Mutating a minibinder against antibiotic biosynthesis monooxygenase

Target, antibiotic biosynthesis monooxygenase from Pseudomonadota: MIIVVFEFELNEGCQDRYFELAGQLKADLETQPGFISIERFESLNTPGRFVSLQAWQDNASVLAWRANVEHRLAQKEGRETLFKSYRLRVAEAIRDYTDKGPVSHDAGDGTGHGADGHGE

Starting minibinder, 65 residues: QNYDRFTAKQKLNIIYYMLEKAEERDDPAGRRLRRQVRRVLKRGETKETLNEAVDYAMDYYESLQ

This is the structural model for those sequences.
């Protein structure tokens, strides 16, 4: 399971436009092969700083989506138009557990290659 | 790698995206990717050749990490 962490700050006056574009992309995202989940958060310490937290089944699925998104951003609006700053990190999940399962007593659980692909 | 979740068009998008990145970087691994993809796709665009070309593109992508 692959985790994508996209941290960003938007240029002044761009928040409504960014979230409009994100909403337009959401339907396509939910139908992408290997997509699991997305959620967005705003920083408590730095209002106006956001993080997009995504989960994907594998690297090929992430790359297929990134190819799509980068092409569309270059055509419609450049990253420098919307973003004051951003950072993208892509990682393999080593462990994946919640409060709903036997999570805290399975130290070998959640190797990235061992993720079963049920999403999360 | 199992690429059966992708259409042929989606596989080509991955391949051409990575070829574009390889051209921008102009590195030995990227030049190798271009030769590998050219050789494979000369055999036609079948499930097997597209999967092989995607494997080369993914190998290149992962080498950049």
């Amino acid at each position: 399971m692959i985790i994508v962490v996209f941290e960003f700050e938007l240029n002044e006056g761009c928040q409504d436009r960014y979230f409009e574009l994100a909403g337009q992309l959401k339907a396509d995202l939910e139908t992408q092969p290997g997509f699991i989940s997305i959620e967005r958060f705003e920083s408590l310490n730095t209002p106006g700083r956001f993080v997009s937290l995504q989960a994907w089944q594998d690297n090929a699925s992430v790359l297929a989506w990134r190819a799509n998104v980068e092409h569309r951003l270059a055509q419609k609006e450049g990253r420098e138009t919307l973003f004051k700053s951003y950072r993208l990190r892509v990682a393999e999940a080593i462990r994946d557990y919640t409060d709903k399962g036997p999570v805290s007593h399975d130290a070998g659980d959640g190797t990235g290659h061992g993720a079963d692909g049920h999403g999360e | 790698q199992n690429y059966d979740r992708f259409t042929a068009k989606q596989k080509l998008n991955i391949i051409y995206y990575m070829l574009e990145k390889a051209e921008e970087r102009d590195d030995p691994a990227g030049r190798r990717l271009r030769r590998q993809v050219r050789r494979v796709l000369k055999r036609g665009e079948t499930k097997e050749t597209l999967n092989e070309a995607v494997d080369y593109a993914m190998d290149y992508y992962e080498s950049l990490q």

The site is a helical stretch of the target from Asn59 to His71, with Gln57 and Asp58 just ahead of it and Thr31 to Pro33 alongside. Target Ala60, Leu63, Ala64 and Ala67 form a nonpolar strip bordered by polar side chains. The binder meets it with its N-terminal loop and its first and third helices. All structures and outcomes here are a model's predictions, not laboratory measurements. Each mutant is made from and compared with the reference, the best design so far, which is initially the starting binder.

Mutant 1 has aspartate in place of Arg5 and phenylalanine in place of Ile14. In the loop, Arg5 touches target Pro33, hydrogen-bonds to Gln57 and forms a salt bridge with Asp58; in the first helix, Ile14 rests on target Ala64. With both in place, the binder is predicted to bind worse. No reliable pose emerges. Repulsion from target Asp58 or crowding by the new ring could be responsible.

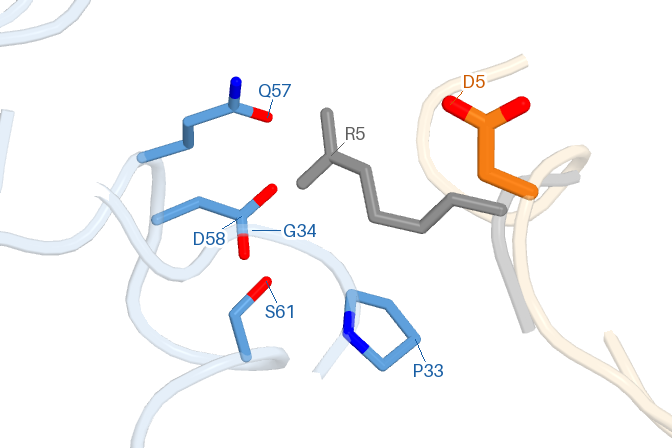
Aspartate (orange) in place of Arg5 (gray), overlaid on the reference pose, with target Pro33, Gln57, Asp58 and Ser61 in blue. Here and below, any dashes link polar atoms that lie close in one sampled model; the text counts only contacts that most of the models share.

Mutant 2 has asparagine in place of Phe6 and arginine in place of Asn13. Phe6, in the loop, lies against target Pro33, Ala60 and Ser61, while Asn13, in the first helix, grazes target Ala67. When these go in, predicted affinity falls. The binder's placement is uncertain. Losing a nonpolar ring is a plausible cause, though the arginine may contribute.

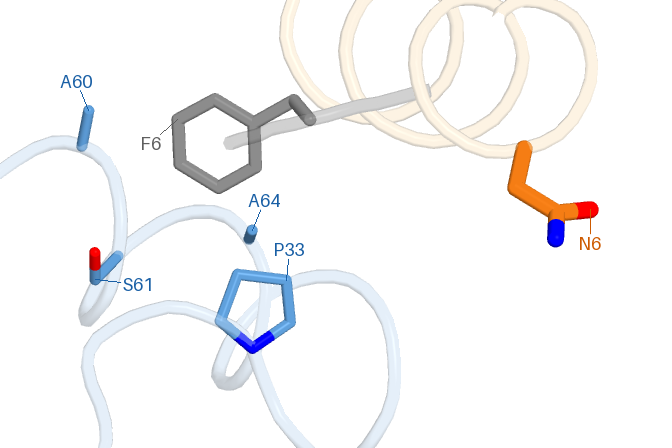
Asparagine in place of Phe6, overlaid on the reference pose beside target Pro33, Ala60, Ser61 and Ala64.

Mutant 3 has phenylalanine in place of Met58, a third-helix residue touching target Asn59, Ala60 and Leu63. Per the model, this probably enhances recognition, and it becomes the reference. The ring keeps target Asn59 and Ala60 but not Leu63, and binder Tyr61 gains a hydrogen bond to target Asn59. Binder Tyr3 leaves target Ala60, and binder Lys21 loses its salt bridge to target Glu70. A nonpolar side chain less flexible than methionine may seat the helix better.

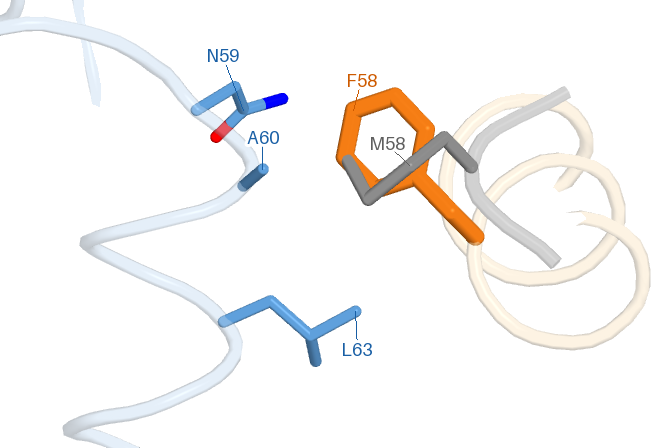
Phenylalanine in place of Met58, with target Asn59, Ala60 and Leu63.

Mutant 4 has leucine in place of Phe6 and tryptophan in place of Gln10. Phe6 now covers target Pro33, Ala60, Ser61 and Ala64; Gln10, in the first helix, touches target Pro33. With this pair, the binder is expected to bind worse. The pose shifts: Leu6 reaches only target Ala64, Trp10 meets target Gln32 and Ala64, and binder Arg5 loses its hydrogen bonds. Less bulk at one position and more at the other may displace the loop.

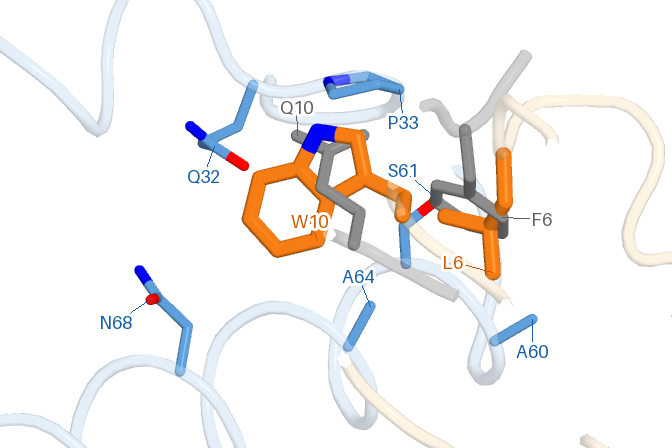
Leucine in place of Phe6 and tryptophan in place of Gln10, with target Gln32, Pro33, Ala60 and Ala64.

Mutant 5 has isoleucine in place of Phe58, which sits on target Asn59 and Ala60. When isoleucine goes in, computed affinity roughly holds, and the reference keeps phenylalanine. Ile58 contacts target Ala60 and Leu63. The salt bridge from binder Lys21 returns, while binder Tyr61 loses its hydrogen bond to target Asn59. A branched nonpolar side chain apparently serves about as well as a ring.

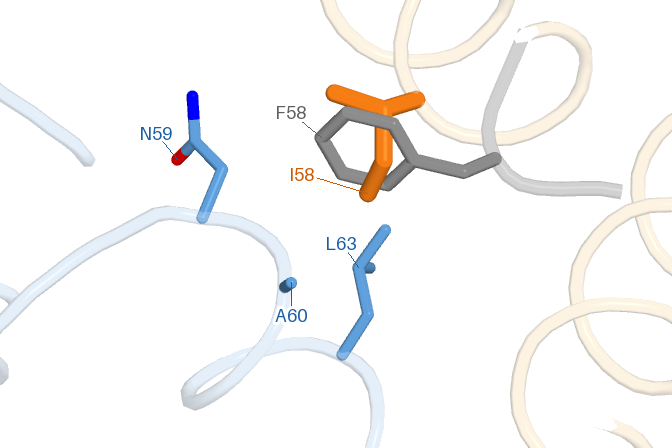
Isoleucine in place of Phe58, with target Asn59, Ala60 and Leu63.

Mutant 6 has tyrosine in place of Phe6, the ring lying among target Pro33, Ala60, Ser61 and Ala64. The model suggests this impairs recognition. It gives no dependable pose. Only a hydroxyl is added, so the spot may lack either room or a hydrogen-bonding partner for it.

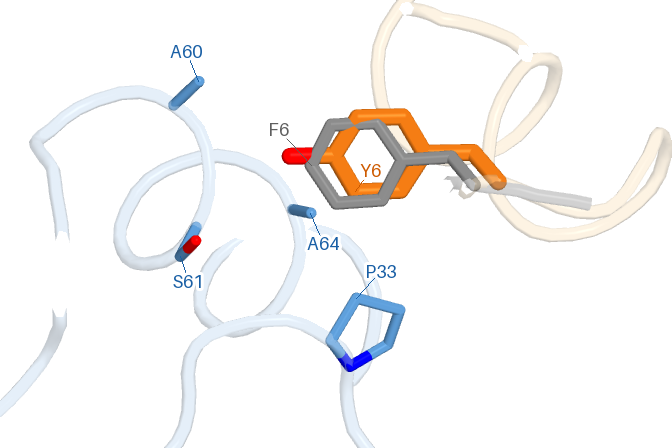
Tyrosine in place of Phe6, with target Pro33, Ala60, Ser61 and Ala64.

Mutant 7 has threonine in place of Tyr61, which reaches from the third helix to lie against target Asn59 and Leu63 and hydrogen-bond to Asn59 and Arg66. With threonine there, the binder is predicted to bind far worse. It cannot be placed with confidence. Threonine is probably too short to cover target Leu63, and it is generally less comfortable in a helix.

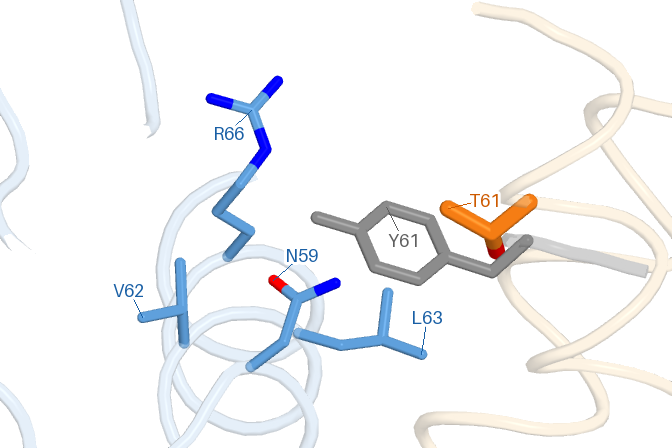
Threonine in place of Tyr61, with target Asn59, Leu63 and Arg66.

Mutant 8 has glutamate in place of Tyr61, the same partner of target Asn59, Leu63 and Arg66. When glutamate goes in, predicted affinity falls sharply. The pose is unresolved. Although a carboxylate could in principle pair with target Arg66, it seems a poor substitute for a broad ring over Leu63.

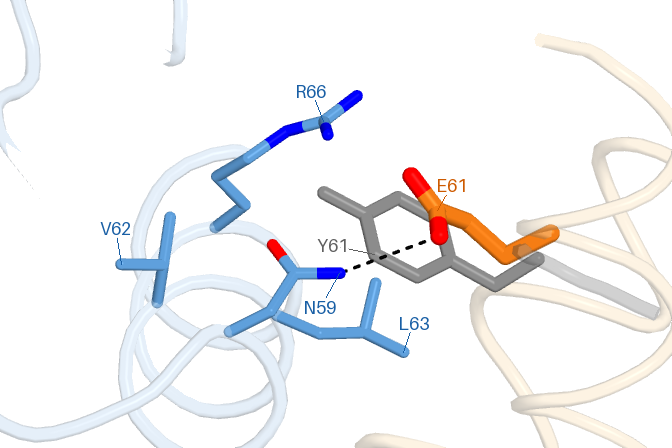
Glutamate in place of Tyr61, with target Asn59, Leu63 and Arg66.

Mutant 9 has leucine in place of Arg5 and asparagine in place of Tyr17. Arg5 contacts target Pro33, Gln57, Asp58 and Ser61; Tyr17, in the first helix, spans target Leu63, Ala67 and Glu70. Per the model, the pair probably impairs recognition severely. No trustworthy pose results. Uncovering the nonpolar strip beneath the tyrosine may be costly, but the two mutations are not separated here.

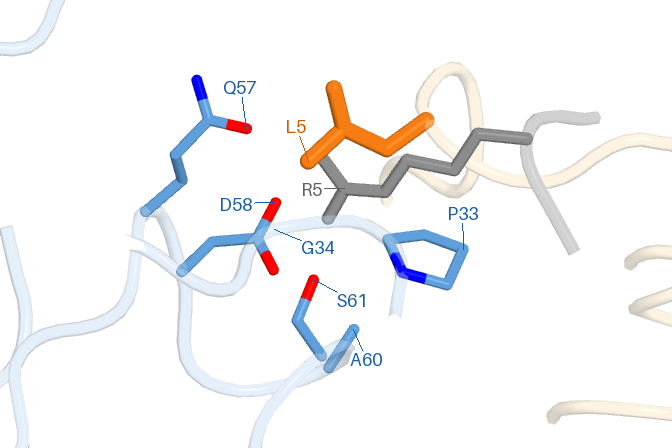
Leucine in place of Arg5, with target Pro33, Gln57, Asp58 and Ser61.

Mutant 10 has proline in place of Phe6, the loop's contact with target Pro33, Ala60, Ser61 and Ala64. With proline in place, the binder is expected to bind much worse. Its position on the target is unclear. Proline removes the aromatic surface and also restricts the backbone, which may distort the loop.

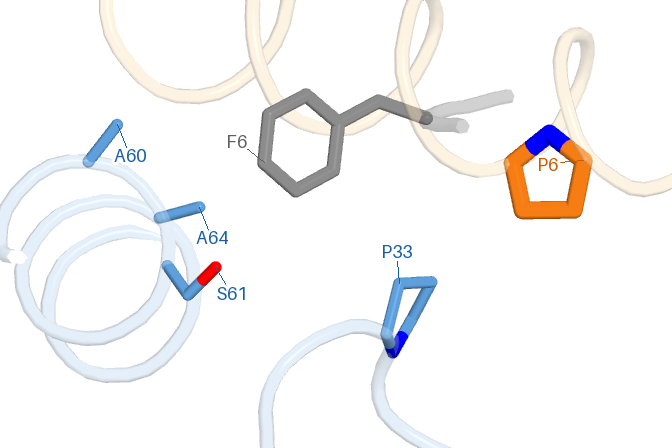
Proline in place of Phe6, with target Pro33, Ala60, Ser61 and Ala64.

Mutant 11 has leucine in place of Gln10, which touches target Pro33, and glutamate in place of Tyr61, which engages target Asn59, Leu63 and Arg66. When both go in, computed affinity drops steeply. There is no reliable pose. The glutamate alone does comparable damage in mutant 8, so little can be inferred about the leucine.

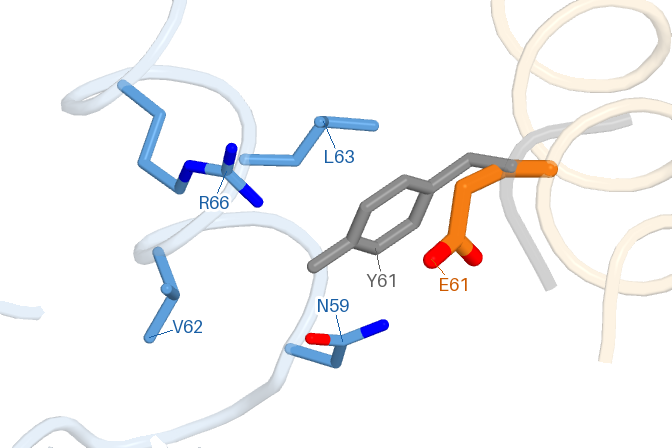
Glutamate in place of Tyr61, with target Asn59, Val62, Leu63 and Arg66.

Mutant 12 has serine in place of Arg5, which lies on target Pro33, hydrogen-bonds to Gln57 and Ser61, and pairs with Asp58. According to the model, this probably impairs recognition. Ser5 only brushes target Pro33, and binder Phe6 loses touch with target Ser61. Serine seems to give up arginine's polar contacts without offering any bulk in return.

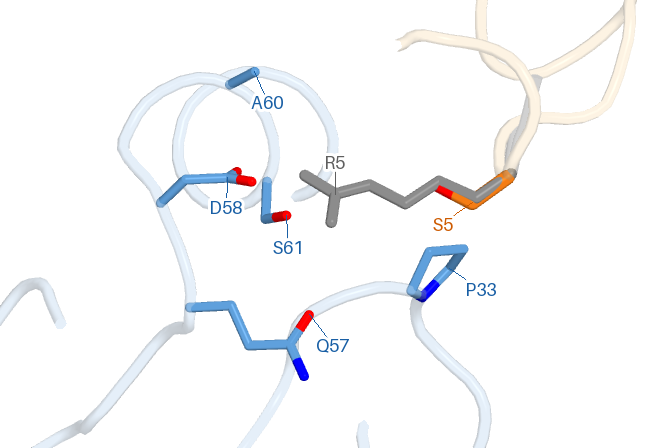
Serine in place of Arg5, with target Pro33, Gln57, Asp58 and Ser61.

Mutant 13 has tryptophan in place of Tyr3, in the loop, and lysine in place of Glu23, in the first helix. Neither old residue touches the target consistently. With these in place, the binder is predicted to bind far better, and both carry forward into the reference. Trp3 settles on target Ala60 and binder Asn13 meets target Ala67, while binder Arg5 loses its contact with target Pro33 and its hydrogen bond to Gln57. Lys23 makes no lasting contact, so the larger ring reaching the nonpolar strip is the likelier explanation, though neither mutation is tested alone.

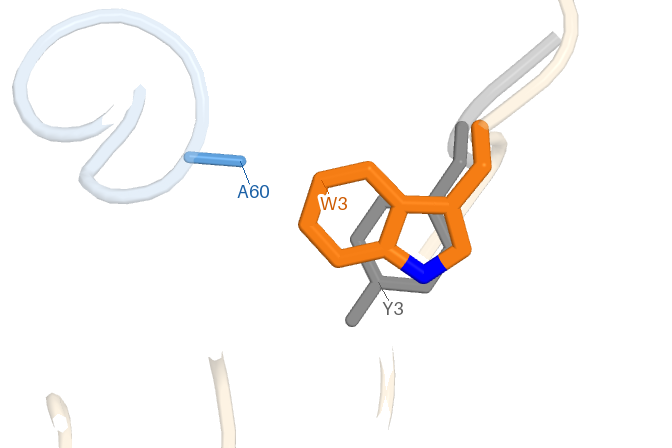
Tryptophan in place of Tyr3, with target Ala60.

Mutant 14 has phenylalanine in place of Tyr61 and arginine in place of Glu62, both in the third helix. Tyr61 now rests on target Asn59 and Leu63, and Glu62 hydrogen-bonds to target Asn59. When these go in, predicted affinity falls a long way. The binder shifts, with Phe61 on target Ala60 and Leu63 and Arg62 forming a salt bridge to target Asp58. Binder Trp3 leaves target Ala60, and binder Arg5 loses target Asp58 and Ser61. The new charge pair may draw the binder into a poorer position, though the missing hydroxyl could also matter.

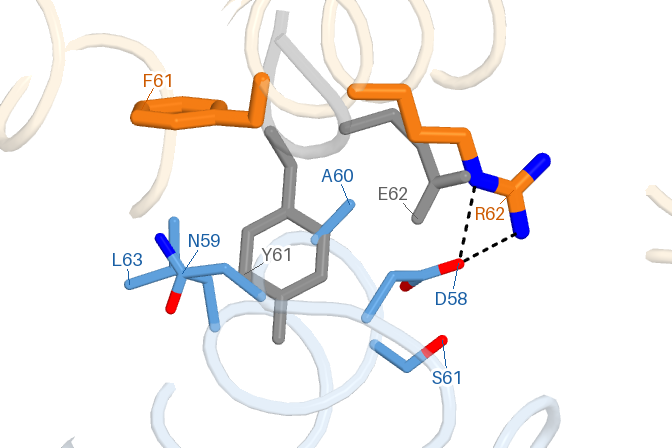
Phenylalanine in place of Tyr61 and arginine in place of Glu62, with the reference overlaid on the new pose beside target Asp58, Asn59, Ala60 and Leu63.

Mutant 15 has tryptophan in place of Gln1 and tyrosine in place of Trp3. Both old loop residues touch target Ala60. Per the model, recognition probably suffers greatly. Trp1 reaches target Ala60, but Tyr3 finds no stable contact and binder Phe6 loses target Ser61. Since binder Lys23 is still present, this suggests that tryptophan matters specifically at position 3, although Trp1 could be harmful in itself.

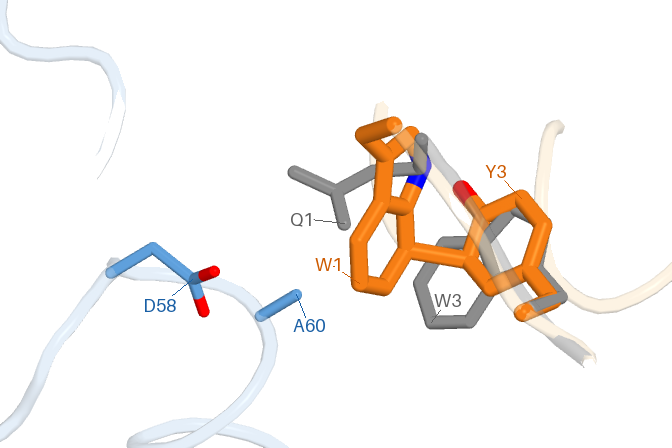
Tryptophan in place of Gln1 and tyrosine in place of Trp3, with target Asp58 and Ala60.

Mutant 16 has aspartate in place of Arg5 and threonine in place of Val40. Arg5 pairs with target Asp58 and hydrogen-bonds to Ser61; Val40, in the second helix, has no regular target partner. With both in place, the binder is expected to bind far worse. The pose is uncertain. As in mutant 1, like charges may repel, and threonine might also unsettle the binder's fold.

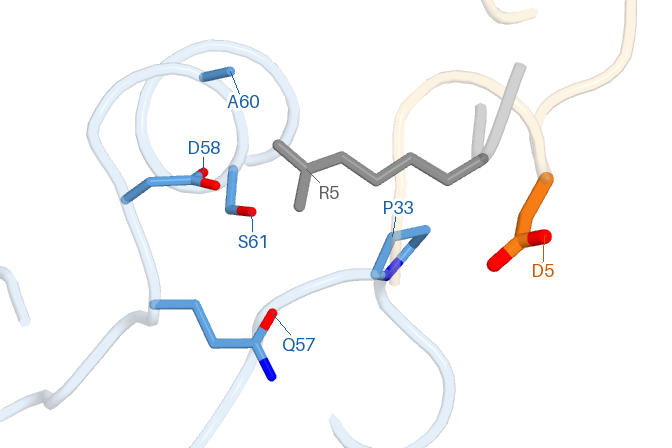
Aspartate in place of Arg5, overlaid on the reference pose beside target Pro33, Asp58 and Ser61.

Mutant 17 has leucine in place of Arg5 and phenylalanine in place of Leu33. Arg5 engages target Asp58 and Ser61, while binder Leu33, in the second helix, makes no persistent target contact. When these go in, predicted affinity rises, and the mutant becomes the reference. Leu5 just grazes target Pro33, and binder Phe33 finds no steady partner on the target. Binder Gln10 gains a hydrogen bond to the backbone of target Thr31, and binder Phe6 loses target Ser61. These contacts do not readily explain the gain or assign it to either mutation. The salt bridge appears dispensable here, which points toward the loss of binder Tyr17 as the trouble in mutant 9.

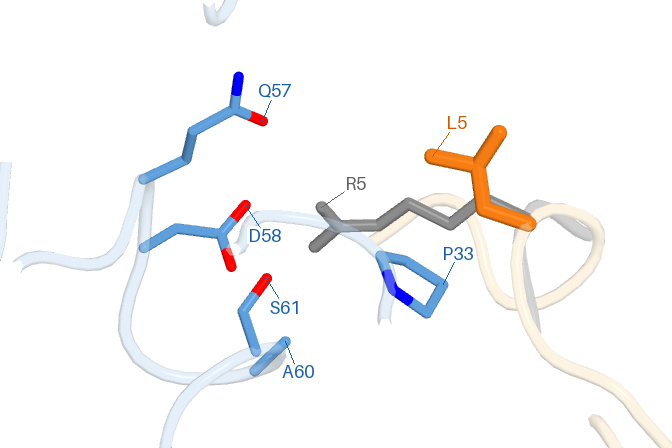
Leucine in place of Arg5, with target Pro33, Asp58 and Ser61.

Mutant 18 has serine in place of Gln65, the binder's C-terminal residue, which has no consistent target contact. With serine there, the binder is predicted to bind about the same, and the reference stands. Ser65 likewise stays free of the target, which probably explains the indifference.

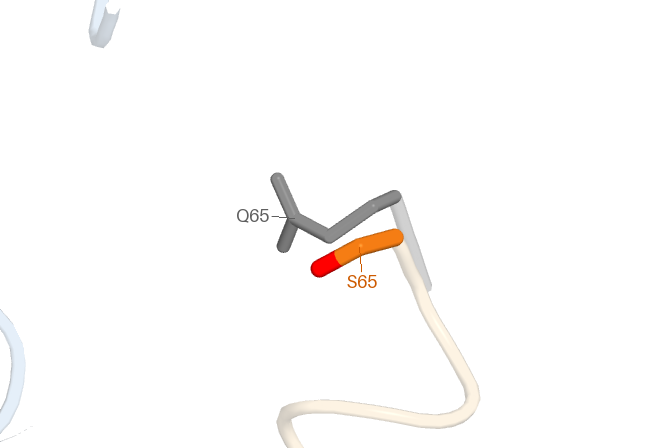
Serine in place of Gln65, with no target residue near enough to draw.

Mutant 19 has lysine in place of Glu45, which lies in the loop between the second and third helices without a lasting target contact. When lysine goes in, computed affinity roughly holds, and the reference is unchanged. Lys45 gains no partner, so the charge reversal is probably too remote to matter.

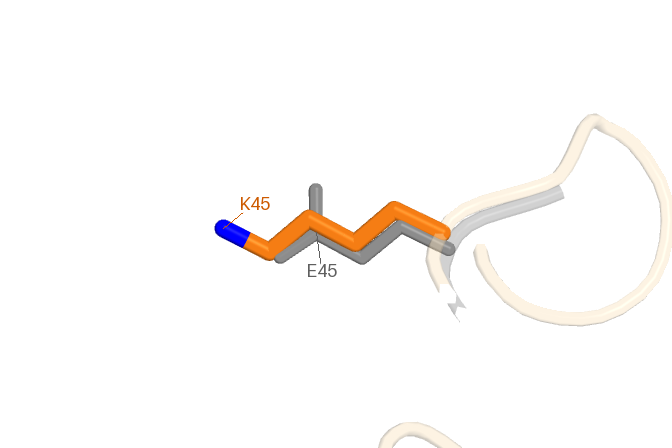
Lysine in place of Glu45, with no target residue near enough to draw.

The best design overall is mutant 17. It has tryptophan in place of Tyr3, leucine in place of Arg5, lysine in place of Glu23, phenylalanine in place of Leu33 and phenylalanine in place of Met58. Its interface is modelled with confidence, and it is predicted to bind far better than the starting binder.

Final sequence: QNWDLFTAKQKLNIIYYMLEKAKERDDPAGRRFRRQVRRVLKRGETKETLNEAVDYAFDYYESLQ

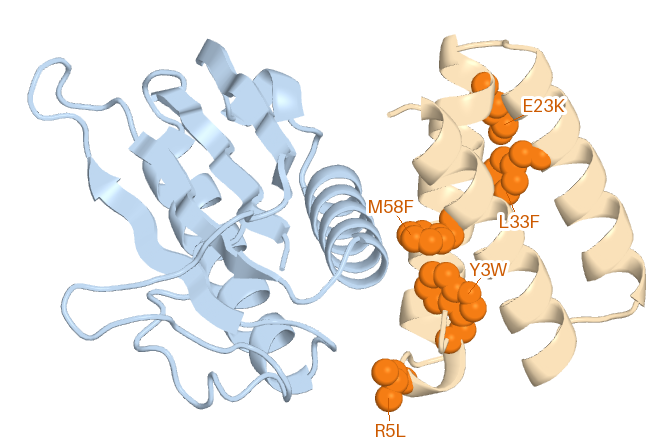
The whole final complex, with the target pale blue, the binder pale orange and the side chains that differ from the start as orange spheres.

The predictions favor a binder that covers this target's alanine-rich strip with large nonpolar side chains. In the loop, that means binder Trp3 on target Ala60 and binder Phe6 between target Pro33 and Ala64. Binder Ile14, Tyr17, Met18 and Tyr61 gather around target Leu63, with Tyr17 extending to target Ala67 and Glu70, and binder position 58 takes either phenylalanine or isoleucine over target Ala60. At the rim, the best design has hydrogen bonds from binder Gln10 to the backbone of target Thr31 and from binder Glu62 to target Asn59, though neither is tested in isolation. Binder position 5 accepts arginine, or leucine in the company of the other final mutations.

The predictions disfavor replacing binder Phe6, even with tyrosine, and putting threonine or glutamate at position 61 or serine at position 5. Paired mutations also argue, less firmly, against aspartate at binder position 5, asparagine at 17, and phenylalanine at 61 combined with arginine at 62. The substitutions tried at binder positions 45 and 65 make little difference. Throughout, nonpolar coverage is a better guide to predicted binding than salt bridges are.